Antibody Fv variants against a bacterial Lin0512 family protein

The target was a Lin0512 family protein: MKQVMFVELGMGVDLHGQDVTKAAVRAVRNAIERNSMPGMRALVDGDTSRMQVRVHLAVPADADQLDVEAVRAVFPYGQVSVQVGPGGMLAPSGIFLADKNDRNEMIYVVNAAIEVGV

The starting design was an antibody Fv: VH: EVQLVESGGGLVQPGGSLRLSCAASGFTLSVSAMNWVRQAPGKGLEWVGEINTRYKKYTTHYAESVKGRFTISRDDSKNSLYLQMNSLKTEDTAVYYCARLNRYRVLDPEYDQFLSPWGQGTTVTVSS VL: DIVMTQTPLSLSVTPGQPASISCKSSQSLEDGFGEIFLNWVLQKPGQSPQRLIYEVSNRLSGVPDRFSGSGSGTDFTLKISRVEAEDVGVYYCMQFNDLLTFGQGTKLEIK

Predicted complex (target, then binder):
């Protein structure tokens, strides 16, 4: 990426079931759904395949369970790179719901930082 | 601890069939792209094929030398990868390895377990 | 398919001396982000391959700091600053920016 034009921040959670992939996908959707990127279409000359997207994920646990391709698929066009590191939060929920596939009483919180540019 | 254990190798006649297994532990197979790699006696490492993640609908790709004869499959409930080898030739004689490869950057050495460890391999001998 | 070419294919080194192995790809390994999925592995005699370097230059845990990787584009290098007896074996570069391919291997021996 030669020029970063936007930085988008997001947070995603999985309240029950401790699914790091769901939390990560929610984090990146949260980041992109709250932002408008005026001028990006003009910068890429209407060719959105020229957009470059770098996704930083900070995950609190089970990073080896993360399906990175599910995260890439959130972005409908452009080139997408994903980087995974430690972070986020394990937060107590105070309840165990077996019918939601809980393995423990922790909420998985994933943070995303997304660089968009050319 | 991430481990890959290959099994199912043996001696087989040309034209025969053999099924190799790769048992994975310490990670979830369905979220990993998996590969088979082989090494003929006294030769270098050669890629055999890949099977993609569940999200990529388990699409497969094969080396030209095995296309049409070998089939990669997986059983996610057993966390296991398979290589079905049909119409075997003497040039298929090799030690076979399974390998996990991740195409994303690891920012912390704590995550180095995402890099593919090599198993011990399983030996296939195709000979009359 | 991306062809990986290693030179030399065989290397004989006096203990304590440096060694250098070249790996060239048939096309650039850089994606639009400068990410290069190029690894180095060592296969010691009678053993399975073991990981040394990932993403061009990053040492795996437990790999001595006498090993270093560098390169970009199509040209990559593994260096051993002071060869020791335990370094004997065959070194492979491998890339997986596209379908996985390997160099031919470089056999390192001690004089």
């Amino acid at each position: 990426m030669k020029q970063v034009m936007f930085v988008e921040l997001g947070m995603g959670v999985d309240l029950h079931g401790q699914d790091v992939t769901k939390a990560a996908v929610r984090a990146v959707r949260n980041a992109i759904e709250r932002n408008s990127m005026p001028g990006m279409r003009a910068l890429v000359d209407g060719d959105t395949s020229r957009m470059q997207v770098r996704v930083h994920l900070a995950v609190p646990a089970d990073a080896d369970q993360l399906d990175v391709e599910a995260v890439r698929a959130v972005f409908p066009y452009g080139q997408v790179s994903v980087q995974v590191g430690p972070g986020g939060m394990l937060a107590p929920s105070g309840i165990f719901l077996a019918d939601k596939n809980d393995r423990n009483e922790m909420i998985y919180v994933v943070n995303a930082a997304i660089e968009v540019g050319v | 601890e991430v481990q890959l254990v290959e099994s199912g190798g043996g001696l087989v006649q040309p034209g025969g069939s053999l099924r190799l297994s790769c048992a994975a532990s310490g990670f979830t197979l369905s979220v990993s792209a998996m590969n088979w790699v082989r090494q003929a006696p006294g030769k270098g490492l050669e890629w055999v094929g890949e099977i993609n993640t569940r999200y990529k609908k388990y699409t497969t790709h094969y080396a030209e030398s095995v296309k049409g004869r070998f089939t990669i499959s997986r059983d996610d409930s057993k966390n296991s990868l398979y290589l079905q080898m049909n119409s075997l030739k003497t040039e298929d004689t090799a030690v076979y390895y399974c390998a996990r490869l991740n195409r994303y950057r690891v920012l912390d050495p704590e995550y180095d377990q995402f890099l593919s460890p090599w198993g011990q391999g399983t030996t296939v001998t195709v000979s009359s | 398919d991306i062809v990986m070419t290693q030179t030399p294919l065989s290397l004989s080194v006096t203990p304590g001396q440096p060694a250098s192995i070249s790996c060239k790809s048939s096309q650039s390994l850089e994606d639009g982000f400068g990410e290069i999925f190029l690894n180095w592995v060592l296969q010691k005699p009678g053993q399975s391959p073991q990981r040394l370097i990932y993403e061009v230059s990053n040492r795996l845990s437990g790999v001595p700091d006498r090993f270093s990787g560098s390169g970009s584009g199509t040209d990559f290098t593994l260096k051993i600053s002071r060869v020791e007896a335990e370094d004997v074996g065959v070194y492979y570069c491998m890339q997986f920016n596209d379908l996985l391919t390997f160099g031919q291997g470089t056999k390192l021996e001690i004089k």

Every structure and outcome here was computed, not measured. Heavy- and light-chain residues carry the prefixes H: and L: and are numbered sequentially along each chain; target residues have no prefix.

In the starting model, CDR-H3 lay along a target strand, with H:Arg105 hydrogen-bonded backbone to backbone with Val82 and Val84, and H:Leu107 with Val84. H:Tyr104 rested against Val68 and Val84, while H:Tyr111 and H:Phe114 reached the helical Ala63. CDR-H1 met Gln65 through Asp67, and CDR-H2 covered the helix around Glu69. In CDR-L1, L:Phe33 spanned the strand segments Gln52 to Arg54 and Gln79 to Ser81. Each trial mutated the baseline, the best design up to that point.

1. The L:Phe33 to Tyr variant had impaired predicted binding. Phenylalanine had lain across both strand segments, its backbone hydrogen-bonded to Arg54. The added hydroxyl may have fitted poorly there, but the variant could not be placed reliably. The starting design remained the baseline.

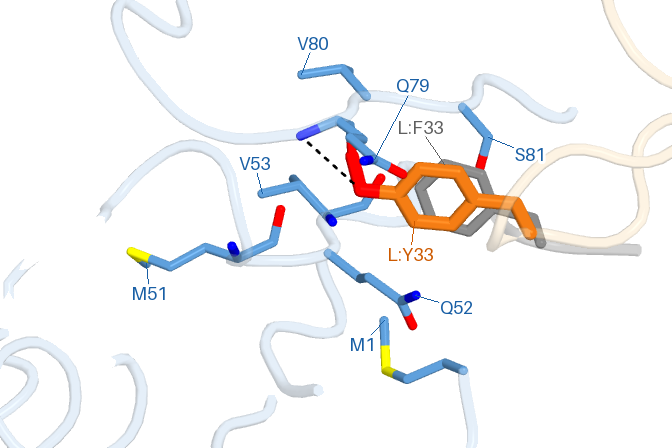
L:Phe33 to Tyr near Gln52, Val53 and Val80, with the old side chain gray, the new one orange and target residues blue. Each close-up shows one of several predicted models, with close polar atoms joined by dashes; some don't hold up in repeat predictions, and the text doesn't count them.

2. H:Asp108 to Phe came out ahead of the baseline in the predictions. In CDR-H3, aspartate had touched only Pro86, whereas the ring also reached Ala63, Val84 and Gly85, and H:Tyr111 gave up Ala63 and Gly85. The ring plausibly helped by covering this nonpolar patch in the loop as it then stood. The mutation was kept.

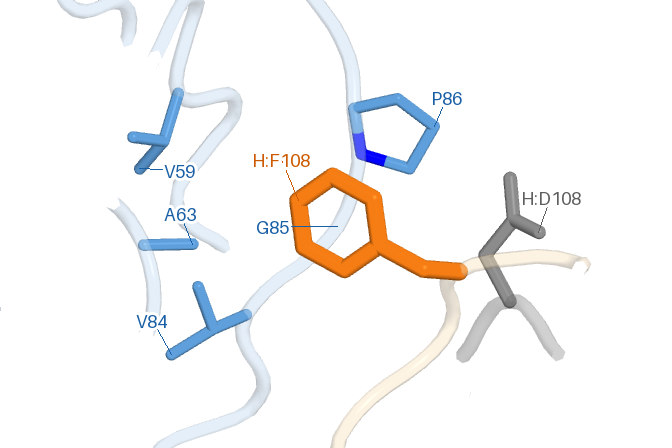
H:Asp108 to Phe beside Ala63, Val84, Gly85 and Pro86.

3. For H:Phe114 to Lys, binding was expected to be weaker than the baseline's. Lysine kept this CDR-H3 position's contact with Asp64 but lost Ala63, and H:Val31 left Leu66. New contacts, H:Phe108 with Val59 and H:Tyr111 with Ala63 and Asp64, apparently did not compensate. The baseline stood.

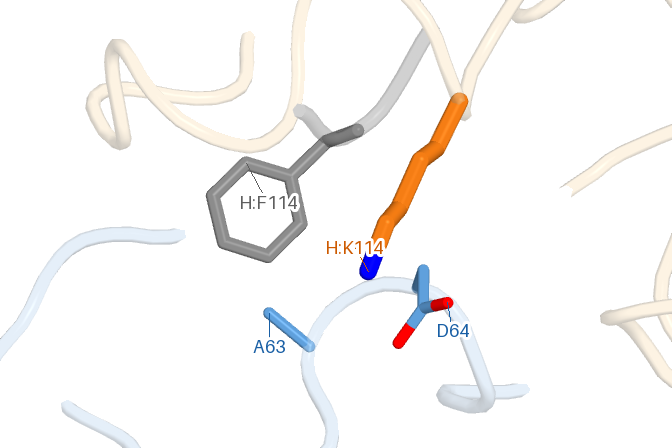
H:Phe114 to Lys beside Ala63 and Asp64.

4. The form with H:Phe108 to Asn and H:Phe114 to Tyr was predicted to grip the target less tightly. Both phenylalanines had touched Ala63, and both replacements were more polar. With no dependable model of the complex, the cause stayed unclear, and neither mutation was kept.

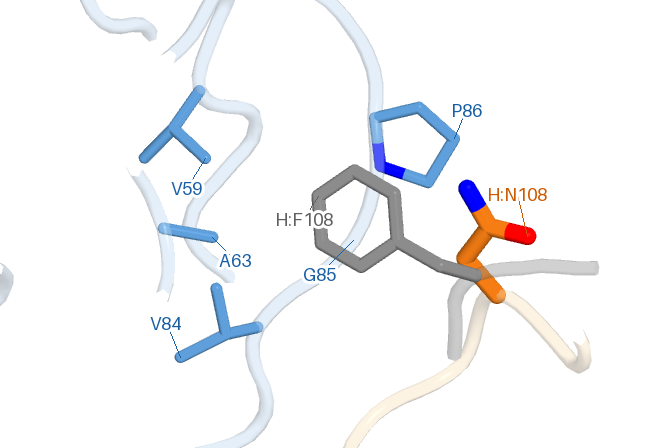
H:Phe108 to Asn near Val59, Ala63, Val84 and Pro86.

5. Once H:Val31 to Thr and H:Phe114 to Asn were introduced, the Fv became a weaker predicted binder. The CDR-H1 valine had rested on Gln65, Leu66 and Asp67, and the phenylalanine on Ala63 and Asp64. Some packing may have been lost, although the new pose was uncertain. Both were dropped.

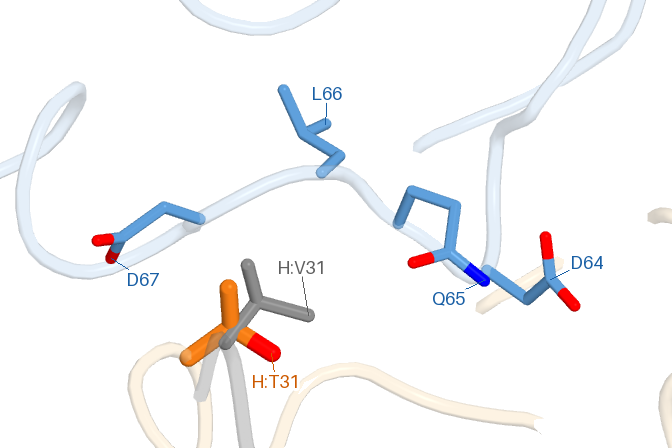
H:Val31 to Thr beside Gln65, Leu66 and Asp67.

6. With H:Arg105 to Asp and L:Phe33 to Trp, computed binding was severely impaired. One mutation reversed a charge where CDR-H3 paired with Val82 and Val84; the other enlarged the ring against Val53 and Val80. Either could have disturbed the strand contacts, but no trustworthy pose emerged, and the baseline stayed.

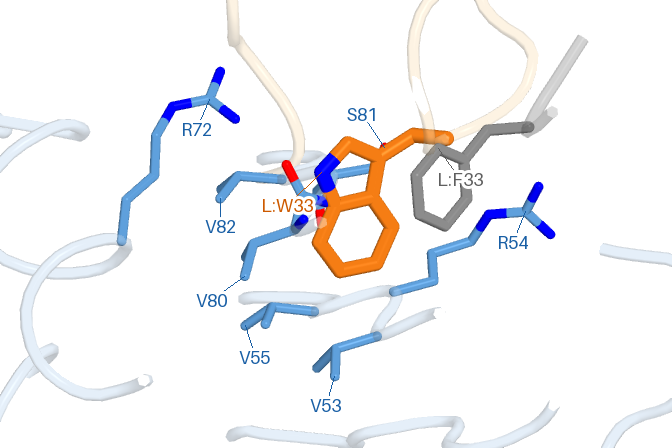
L:Phe33 to Trp, overlaid on the earlier design's pose, near Val53, Arg54 and Val80.

7. H:Thr53 to Ile with L:Phe33 to His fell far behind the baseline in the predictions. The CDR-H2 threonine had only grazed Asp67 and Glu69, so trading the broadly engaged phenylalanine for a smaller, polar ring seemed the likelier cause. The mutations were not separated, however, and the pose was unresolved. Neither was retained.

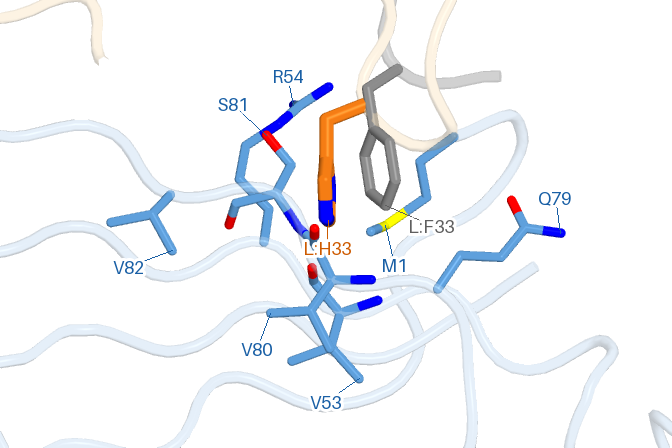
L:Phe33 to His, overlaid on the earlier design's pose, near Val53, Gln79 and Ser81.

8. For H:Tyr55 to Asp, expected binding was much weaker than the baseline's. This CDR-H2 tyrosine had lain against Asp67, Glu69 and Ala70. The variant could not be positioned with confidence, but losing the ring and bringing a negative charge near acidic residues probably both hurt. Tyrosine stayed.

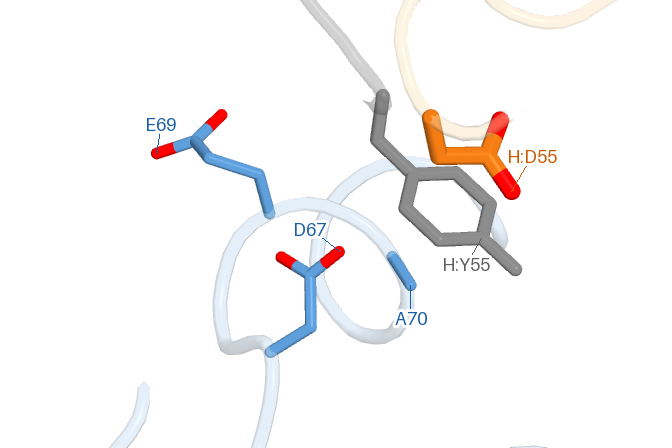
H:Tyr55 to Asp beside Asp67, Glu69 and Ala70.

9. The form with H:Tyr111 to Val and H:Phe114 to Lys was predicted to grip more tightly. H:111 had no stable target contact before or after. H:114 let go of Ala63 and Asp64, H:Leu115 took up Asp64, and H:Val31 lost Leu66. These contacts did not explain the gain. Since lysine alone had fared worse in trial 3, valine made the difference in that setting, perhaps by letting the loop settle differently. Both mutations entered the baseline.

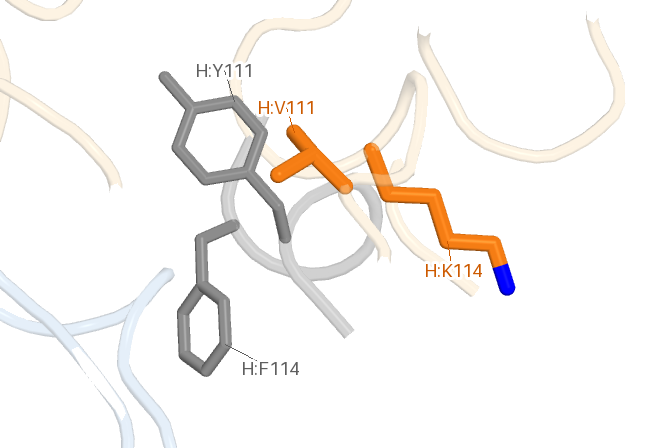
H:Phe114 to Lys and H:Tyr111 to Val, with the old binder overlaid on the new pose and no target residue near enough to draw.

10. Once H:Val31 to Asn was introduced, the Fv became a weaker binder in the model. Asparagine still met Asp67 but no longer Gln65, and H:Thr28 lost its backbone hydrogen bond to Gln65. Valine may have seated CDR-H1 better, and it was retained.

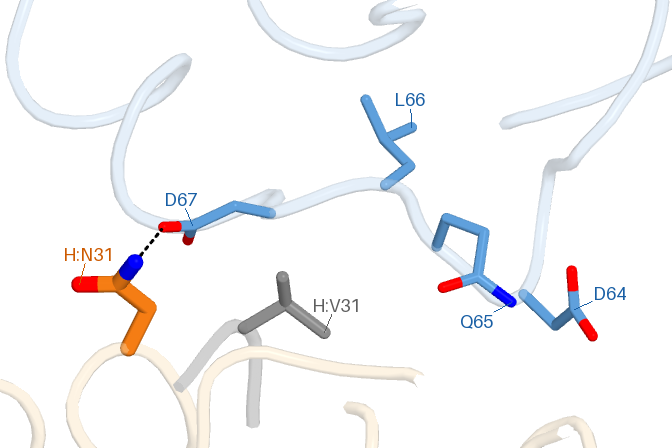
H:Val31 to Asn near Asp64, Gln65 and Asp67.

11. With H:Thr28 to Tyr and H:Tyr55 to Leu, predicted binding was greatly impaired. H:Thr28 had made the backbone hydrogen bond to Gln65, and H:Tyr55 had covered Asp67, Glu69, Ala70 and Ala73. No reliable pose resulted. Alongside trial 8, this suggested a preference for a ring at H:55, though bulk at H:28 could also have been responsible. Both were discarded.

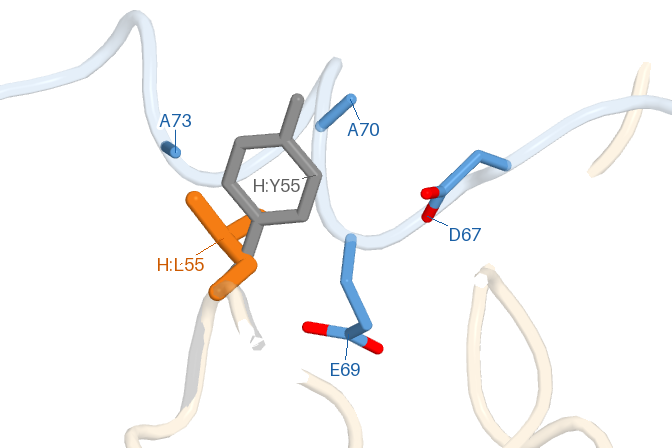
H:Tyr55 to Leu, overlaid on the earlier design's pose, near Glu69, Ala70 and Ala73.

12. H:Ser30 to Thr with H:Val106 to Ala was computed to land far behind the baseline. The CDR-H1 serine had merely brushed Asp67, and the CDR-H3 valine Val84. Such light contacts did not account for the drop, and the variant's placement was uncertain. The baseline held.

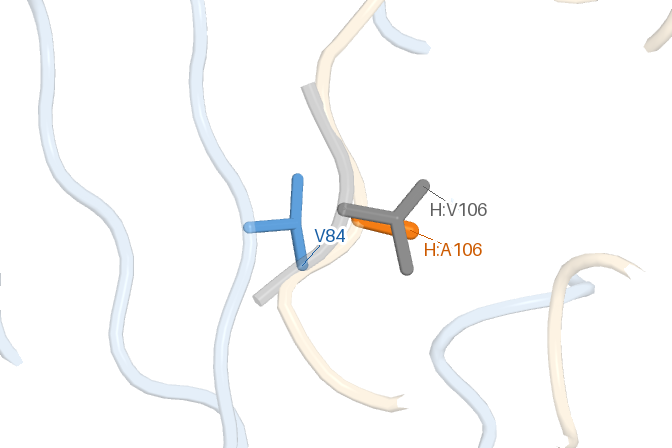
H:Val106 to Ala beside Val84.

13. For H:Phe108 to Asp with L:Glu35 to Asp, binding was expected to be stronger than the baseline's. The shorter CDR-L1 acid kept the hydrogen bond to Ser81 and added a salt bridge with Arg54. H:Asp108 made no lasting contact, but H:Val111 now reached Ala63 and Asp64. H:Leu107 shifted its packing from Val84 to Gly85, and H:Thr28 lost its bond to Gln65. The salt bridge may have helped while neighbours partly replaced the ring, but neither mutation was isolated. Both were kept, reversing trial 2.

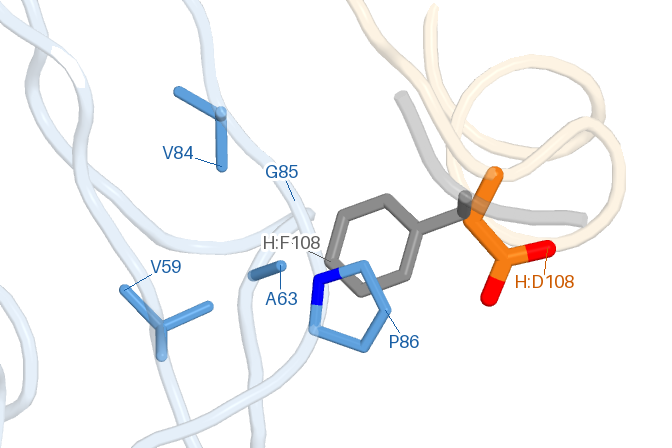
H:Phe108 to Asp near Ala63, Val84, Gly85 and Pro86.

14. The form with H:Thr53 to Leu and H:Tyr104 to His was predicted to grip far less tightly. Leucine pressed more fully against Glu69, and histidine kept tyrosine's partners, Val68, Val82 and Val84. No lost contact explained the result, though a smaller, more polar ring may have suited those valines poorly. Neither mutation was adopted.

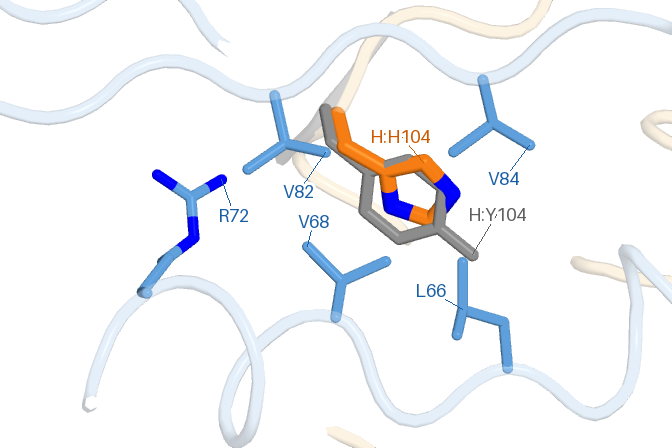
H:Tyr104 to His among Val68, Val82 and Val84.

15. Once H:Arg105 to Ile and H:Val111 to Tyr were introduced, the Fv became a much weaker predicted binder. Isoleucine preserved the strand pairing and Gln83 contact while removing a positive charge near Arg54. Tyrosine added packing and a hydrogen bond at Asp62, and H:Thr28, H:Lys56 and H:Tyr104 gained contacts too. These gains left the result unexplained, although trial 9 had also favored valine at H:111. The baseline was unchanged.

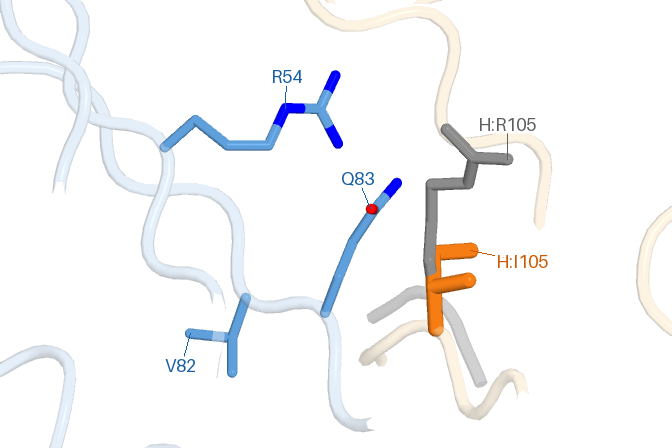
H:Arg105 to Ile near Arg54, Val82 and Gln83.

16. With H:Asn52 to Arg and H:Val106 to Ser, modelled binding was impaired. In CDR-H2, arginine formed a salt bridge with Glu69 where asparagine had had no stable contact; serine, like valine, only skimmed Val84. H:Gly26 lost its bond to Gln65, while H:Thr28, H:Val31 and H:Thr53 gained contacts. As in trial 12, removing a strand-favoring valine may have unsettled CDR-H3. The pair was set aside.

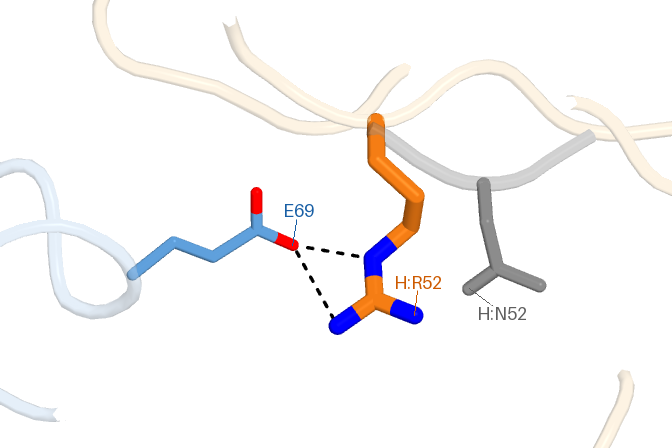
H:Asn52 to Arg beside Glu69.

17. H:Arg105 to Lys with L:Phe33 to Tyr came out behind the baseline in the predictions. Lysine preserved the strand pairing. Tyrosine kept Met1 and Arg54 and hydrogen-bonded to Glu115, but lost Gln52, Val53 and Gln79 through Ser81, while L:Asp35 lost Ser81. Together with trial 1, this pointed to tyrosine as the likely cause. Neither was carried forward.

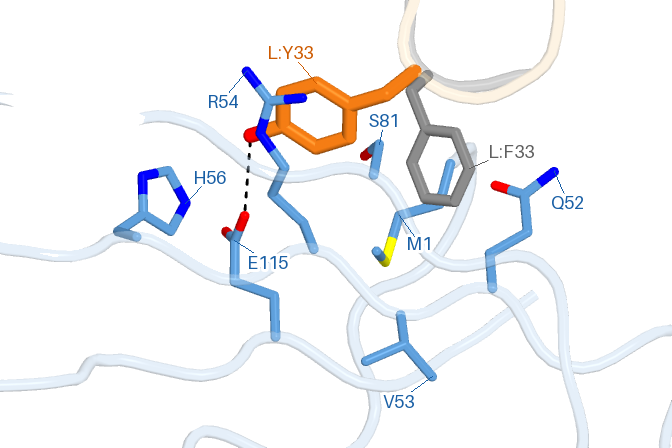
L:Phe33 to Tyr near Met1, Arg54, Ser81 and Glu115.

The best design came from trial 13: VH: EVQLVESGGGLVQPGGSLRLSCAASGFTLSVSAMNWVRQAPGKGLEWVGEINTRYKKYTTHYAESVKGRFTISRDDSKNSLYLQMNSLKTEDTAVYYCARLNRYRVLDPEVDQKLSPWGQGTTVTVSS VL: DIVMTQTPLSLSVTPGQPASISCKSSQSLEDGFGDIFLNWVLQKPGQSPQRLIYEVSNRLSGVPDRFSGSGSGTDFTLKISRVEAEDVGVYYCMQFNDLLTFGQGTKLEIK

It differed from the start by H:Tyr111 to Val, H:Phe114 to Lys and L:Glu35 to Asp. Its predicted binding was far better than the start's, with moderate confidence in the modelled interface.

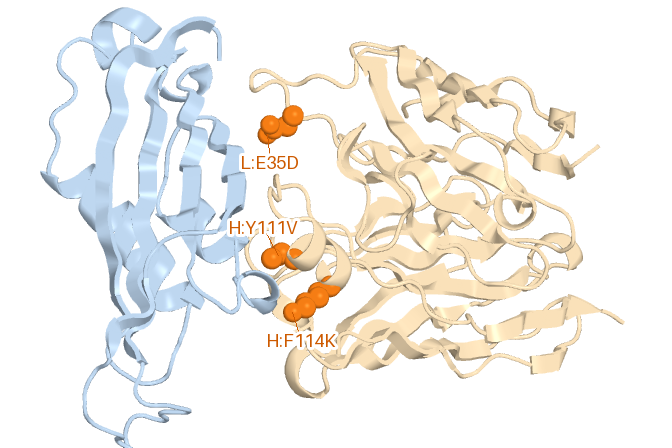
The final complex, with the target pale blue, the binder pale orange and side chains that differ from the start as orange spheres.

The predictions favored a binder that paired its CDR-H3 backbone with Val82 and Val84 and placed aromatic rings nearby: L:Phe33 across the strands, H:Tyr55 on the helix and H:Tyr104 among the valines. Single mutations supported L:Phe33, H:Tyr55 and the compact, nonpolar H:Val31. The case for H:Tyr104, H:Arg105 and H:Val106 rested on paired mutations, as did that for a short acid at L:35 facing Arg54.

Near Ala63 and Asp64, the predictions favored a combination, a small valine at H:111 with lysine at H:114, while the value of a ring at H:108 was shown only in the starting loop. They disfavored an acid at H:55, polar replacements at H:31 and every alternative ring tried at L:33. Extra contacts, even a salt bridge, did not by themselves ensure stronger predicted binding.